The target was nuclear transport factor 2.

Target sequence: MANFADVAKQFVEFYYHQFDADRKQLAPLYILTIRQRENSMLTFESASIAGVGGIVEKLSCLPFEKVKHAVSTLDAQPSENGGILILVTGALLVDEEERSMNYSQAFQLLPDGAGSYFIYNDIFKLVFG

Starting nanobody, numbered sequentially along the chain: QVQLVESGGGVVQPGRSLRLSCAASGFTFSFSAMGWYRQAPGKQRELVASILIIFGYINYADSVKGRFTISRDNSKNTMYLQMNSLKPEDTAVYYCARSSSYHPDTEEDYPYWGQGTQVTVSS

Here is the predicted structure of the unmutated complex.
Amino acid sequence: MANFADVAKQFVEFYYHQFDADRKQLAPLYILTIRQRENSMLTFESASIAGVGGIVEKLSCLPFEKVKHAVSTLDAQPSENGGILILVTGALLVDEEERSMNYSQAFQLLPDGAGSYFIYNDIFKLVFG
Amino acid sequence: QVQLVESGGGVVQPGRSLRLSCAASGFTFSFSAMGWYRQAPGKQRELVASILIIFGYINYADSVKGRFTISRDNSKNTMYLQMNSLKPEDTAVYYCARSSSYHPDTEEDYPYWGQGTQVTVSS
């Protein structure tokens, strides 16, 4: 818990690098556990999806081929069960669009029990003013 | 001082297994992107497997997927490479490497290297 801010910064840097490069490869950051029925959840523009398979499918089907996330702000707090709550605001540039879109994204990371963190909750929202 | 020390290499017959270890010190292990590279005689070094430890994010070269497994033990600051179903083309010096980046793309993103351990797969 002591370095939650460093973990959050490293996570956001890695997540968007990987998202912008090849978002199909984000799957290992999300977890599926059938026995405990604990699944990562993504809410993308008010559409909620649970489970790694559905999340990867949603990200793969987003209607853009090139994307760039530019982080404006990043805040983090430790949360229950050794977790980390992260709030990001920034700008999203897609394909050849000249204008970026503002967005906010919240992540809840949890320890996986093996010395790593995974994404338990992920909420993405475009911000229109 | 970053130090990386590989062990577990040897000579084995095709189809057998070996497990390599990389003992690490001089940096915060859990915040590291690390990898296994190998260099066969007369060839360029190539990435075999990588792990971003804090998030358990793993990549494998296509030639080893399904046969090799990278893992780590944070309590021992040690990374492992379990190599199953070894083939003669797996013969190489295997290196442990630590990146200065959280998303290393190329060999140049790994400034820290161990001395290497020889793996030889032959009849």

Every structure and binding outcome described here was computed rather than measured.

## Variant 1: G56N

The first mutation was G56N, in the binder's CDR2, and predicted binding improved greatly. G56 had made a backbone hydrogen bond to target S116, whereas N56 only grazed target D112 and S116. The gains were next door: binder I54 now packed against target V7, and binder F55 against target L29. The asparagine may therefore have helped by settling the loop. This variant became the incumbent.

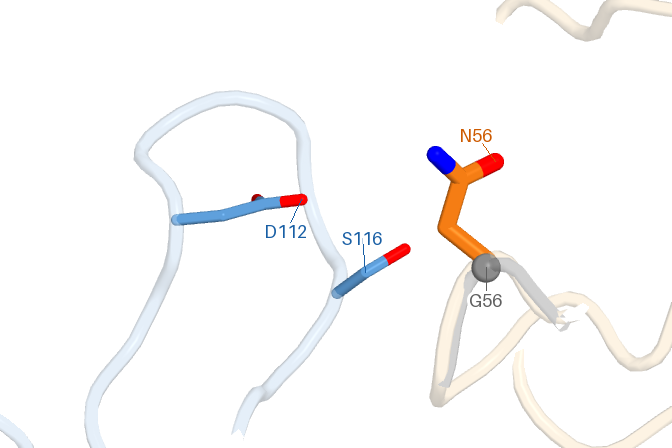
G56N beside target D112 and S116, with the old side chain in gray, the new one in orange and target residues in blue. The close-ups each come from a single predicted structure, whose polar contacts are dashed; the description keeps to bonds found in a majority of the models.

## Variant 2: Y57F

With Y57F, also in CDR2, the binder's predicted hold loosened. Y57 had rested against target F14, Q25, P28 and L29 and hydrogen-bonded to the Q25 backbone. Phenylalanine kept that packing and added target Q18, but the hydrogen bond went, as did the contact between binder F31 and target D6. The missing hydroxyl was the likely cost, and Y57 stayed.

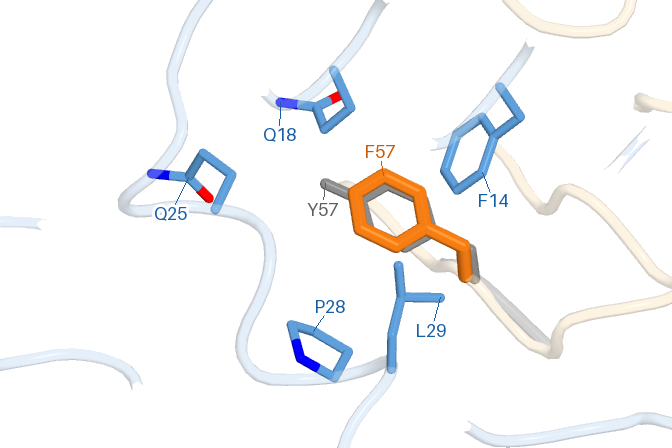
Y57F among target F14, Q18, Q25, P28 and L29.

## Variant 3: S30R and I54A

When S30R in CDR1 and I54A in CDR2 were introduced together, the modelled complex was weaker. S30 had made no consistent contact, and R30 merely brushed target N3. A54 preserved the main-chain hydrogen bond with target Y117 but gave up the isoleucine's packing against V7 and Y117. This variant alone could not assign the loss to either mutation, and neither was kept.

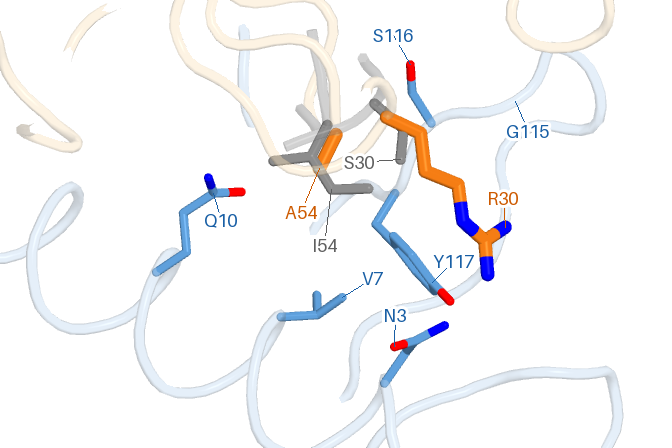
S30R and I54A with target N3, V7, Q10, G115, S116 and Y117.

## Variant 4: I54A

With I54A alone, affinity was expected to stay about the same. The packing against target V7 and Y117 again disappeared while the main-chain bond survived. Binder F31 lost its contact with target D6 but gained a backbone hydrogen bond to Q10. The isoleucine side chain thus seemed dispensable, which pointed to R30, or the pairing, as the source of the previous loss. The incumbent was unchanged.

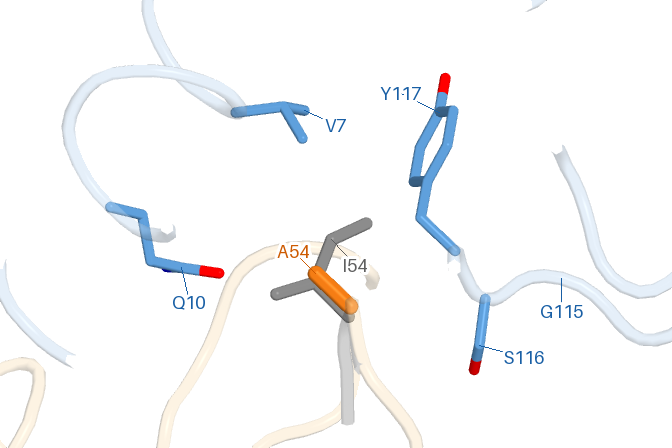
I54A with target V7, Q10, G115, S116 and Y117.

## Variant 5: N56T and Y57N

Next came the CDR2 pair N56T and Y57N, and predicted binding worsened sharply. In the incumbent, N56 lightly touched target D112 and S116, while Y57 covered target F14, Q25, P28 and L29. The variant could not be placed reliably on the target, so its contacts were unknown. Removing the aromatic ring was a plausible cause, but the threonine could also have contributed. Both mutations were dropped.

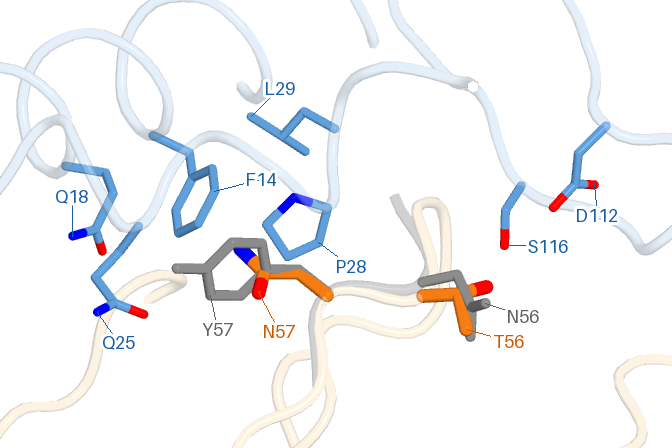
N56T and Y57N laid onto the incumbent's pose, near target F14, Q25, P28, L29, D112 and S116.

## Variant 6: F55Y

With F55Y in CDR2, the computed hold on the target loosened drastically. F55 had sat in a largely hydrophobic site formed by target V7, Q10, F11, L29 and Y117, and the tyrosine variant gave no trustworthy binding geometry. Presumably the site had no room for a hydroxyl, or no partner to compensate for stripping away its water. F55 was retained.

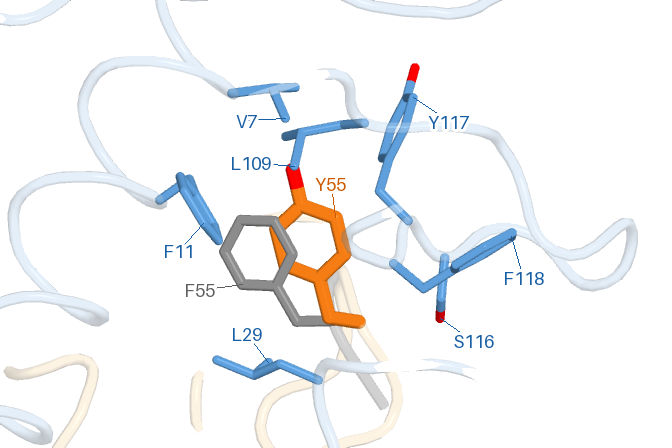
F55Y laid onto the incumbent's pose, among target V7, F11, L29, L109, Y117 and F118.

## Variant 7: Y57A

When Y57A was introduced, the predicted complex was far weaker. A methyl group could neither span target F14, P28 and L29 nor replace the tyrosine's hydrogen bond to the Q25 backbone, and the binder's position became uncertain. Set beside the milder loss with phenylalanine, this suggested that the ring mattered in addition to the hydroxyl. The incumbent stood.

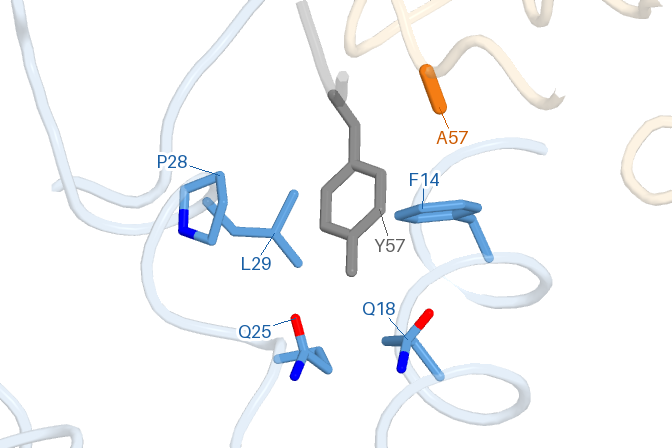
Y57A with target F14, Q18, Q25, P28 and L29.

## Variant 8: S30R and Y102W

With S30R in CDR1 and Y102W in CDR3, affinity was expected to increase. Y102 had packed only against target Q10, whereas the larger indole of W102 lay across V7, Q10, F11 and F14, along one face of a helix. R30 made glancing contact with target G115 and Y117, where serine had made none that lasted. Elsewhere, binder F55 exchanged target V7 for L109, binder F31 lost target D6, and binder I53 lost its backbone hydrogen bond to target S116.

The broader hydrophobic contact made tryptophan the likelier contributor, although this variant did not separate the two. Both mutations entered the new incumbent.

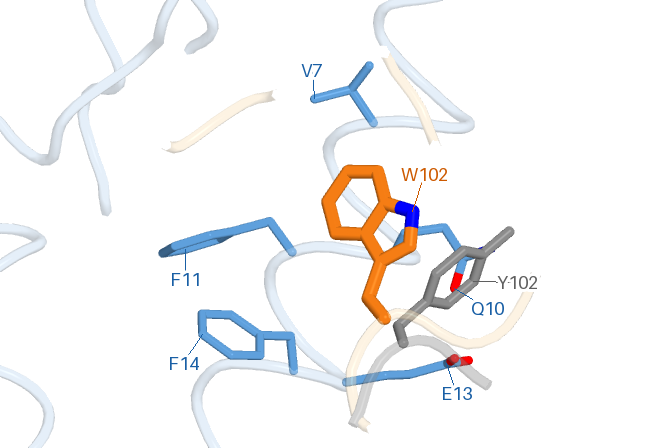
Y102W with target V7, Q10, F11, E13 and F14.

## Variant 9: Y57T

The mutation here was Y57T, and modelled binding worsened greatly. No dependable arrangement of the complex emerged. Threonine has a hydroxyl, but it was probably too short to reach the target Q25 backbone, and it lacked the ring that had lain against F14, P28 and L29. The incumbent kept its tyrosine.

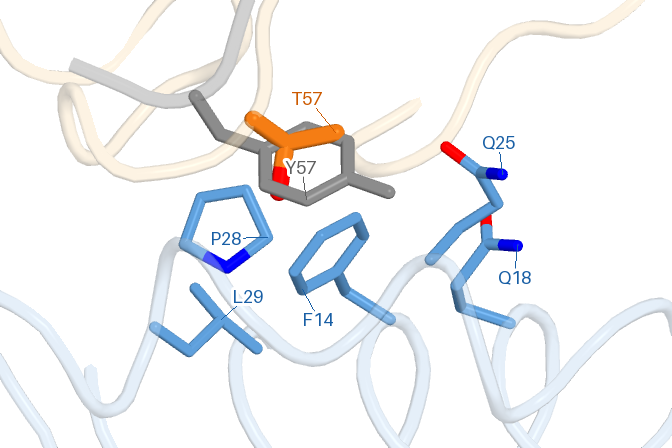
Y57T laid onto the incumbent's pose, beside target F14, Q18, Q25, P28 and L29.

## Variant 10: R30G

With R30G in CDR1, the predicted hold was essentially unchanged. The arginine's light contacts with target G115 and Y117 vanished, and glycine put nothing stable in their place. Since the whole side chain could go without evident cost, the gain in variant 8 most likely came from W102. The incumbent remained, still carrying R30.

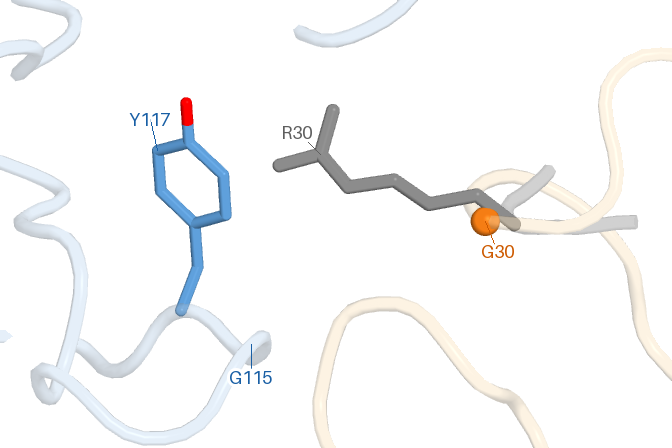
R30G near target G115 and Y117.

## Variant 11: N56T

When N56T was introduced by itself, the computed complex was much weaker. N56 had only skimmed target S116, and the variant had no reliable placement, so contacts did not explain the size of the loss. Glycine and asparagine both tolerate backbone angles that are difficult for β-branched threonine, so a distorted CDR2 turn was one possible reading. N56 stayed.

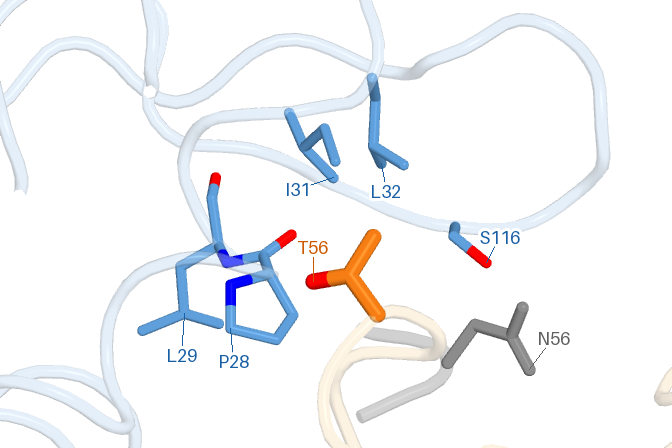
N56T laid onto the incumbent's pose, with target P28, L29, I31, L32 and S116.

## Variant 12: I54A

With I54A, now made alongside R30 and W102, affinity was predicted to increase. As before, alanine shed the packing against target V7 and Y117 and kept the main-chain bond to Y117. This time, binder I53 also recovered its backbone hydrogen bond to target S116.

With W102 covering target V7, the smaller side chain may have let CDR2 sit better at little cost. Context evidently mattered, because in the Y102 background the same mutation had been neutral alone and unfavorable with S30R. This variant became the incumbent.

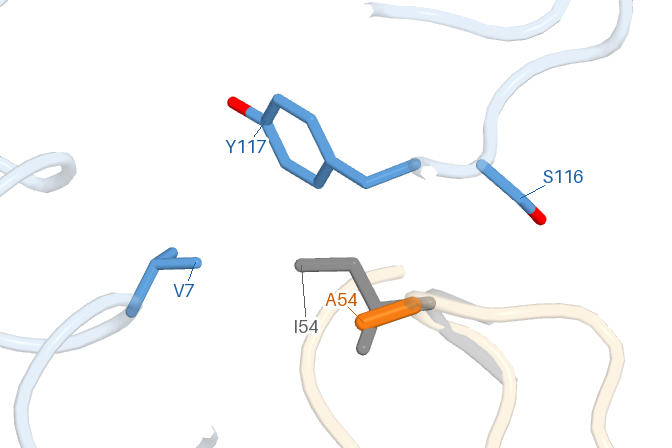
I54A beside target V7, S116 and Y117.

## Variant 13: F31S

For F31S, in CDR1, the prediction was that binding worsened. F31 had leaned against target N3 and V7, near the start of the helix, while serine found no lasting partner. The loss of that nonpolar packing probably accounted for the result, and F31 was kept.

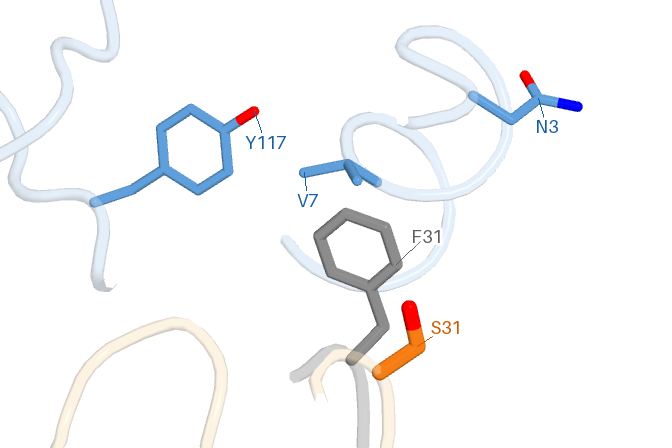
F31S with target N3, V7 and Y117.

## Variant 14: F55P

With F55P, the binder's modelled hold loosened severely. In the incumbent, F55 nestled among target F11, L29, L109, Y117 and F118, but the proline variant could not be positioned with confidence. Proline would leave much of that hydrophobic site empty, and might also strain the backbone beside the bond from binder A54 to target Y117. The mutation was not carried forward.

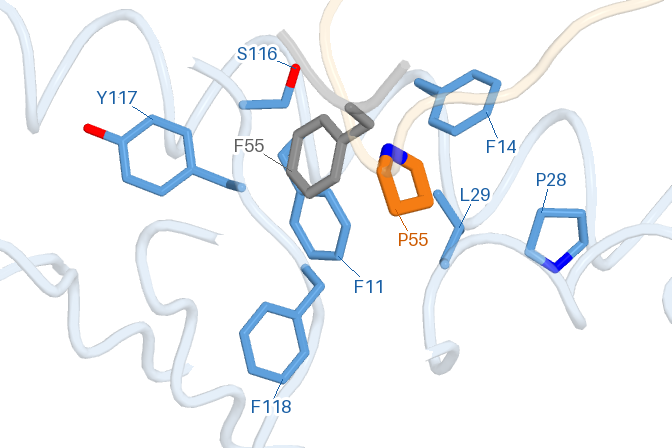
F55P laid onto the incumbent's pose, among target F11, F14, L29, Y117 and F118.

## Variant 15: F31D and A54V

When F31D in CDR1 and A54V in CDR2 were introduced, the predicted complex was far weaker. F31 had covered target N3 and V7, and A54 had bonded through its main chain to target Y117. The variant's geometry was too uncertain to show what replaced those contacts. A carboxylate beside target V7 would plausibly be unfavorable, and valine may have disturbed the loop, but their effects could not be separated. Neither was kept.

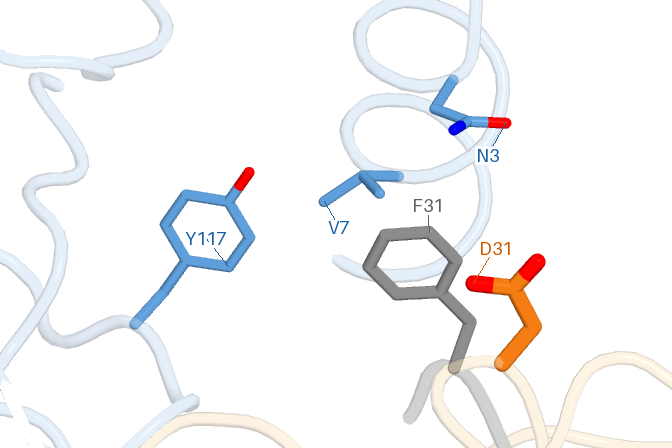
F31D laid onto the incumbent's pose, near target N3, V7 and Y117.

## The resulting design

The best design overall was variant 12, which carried S30R, I54A, G56N and Y102W. It was predicted to bind far better than the starting nanobody, with a confidently modelled interface.

Final sequence: QVQLVESGGGVVQPGRSLRLSCAASGFTFRFSAMGWYRQAPGKQRELVASILIAFNYINYADSVKGRFTISRDNSKNTMYLQMNSLKPEDTAVYYCARSSSWHPDTEEDYPYWGQGTQVTVSS

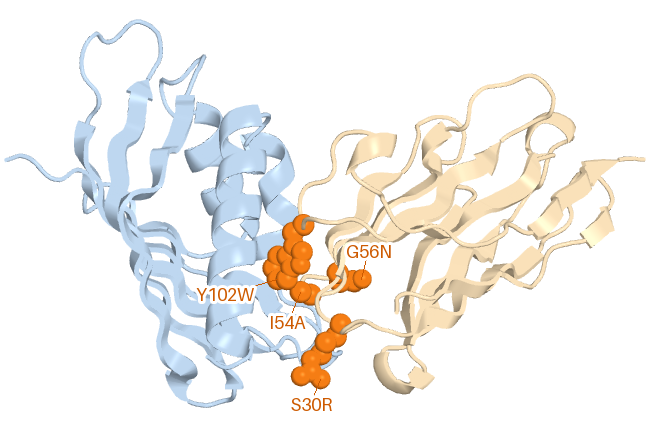
The whole final complex, with the target in pale blue, the binder in pale orange and side chains that differ from the start as orange spheres.

## What this target wants from a binder

The predictions favored aromatic side chains at four binder positions. Phenylalanine suited position 55, in the hydrophobic site between the target's helices and strands. Tyrosine suited 57, with its ring against target F14, P28 and L29 and a hydrogen bond to the Q25 backbone. Tryptophan at 102 covered the target helix from V7 to F14, and phenylalanine at 31 covered target N3 and V7.

Around those rings, the models favored asparagine at binder position 56 and, once W102 was present, alanine at 54. Binder I53, A54 and N56 all used their backbones to hydrogen-bond to target S116 or Y117. Framework R72 and N74 bonded to the target's A114–S116 loop, and CDR3 H103 and D105 met target H17, although none of these four was varied. Binder position 30 appeared to contribute little.

The changes to avoid, by these predictions, were tyrosine or proline at 55, threonine at 56, loss of the hydroxyl or especially the ring at 57, and a small polar residue at 31.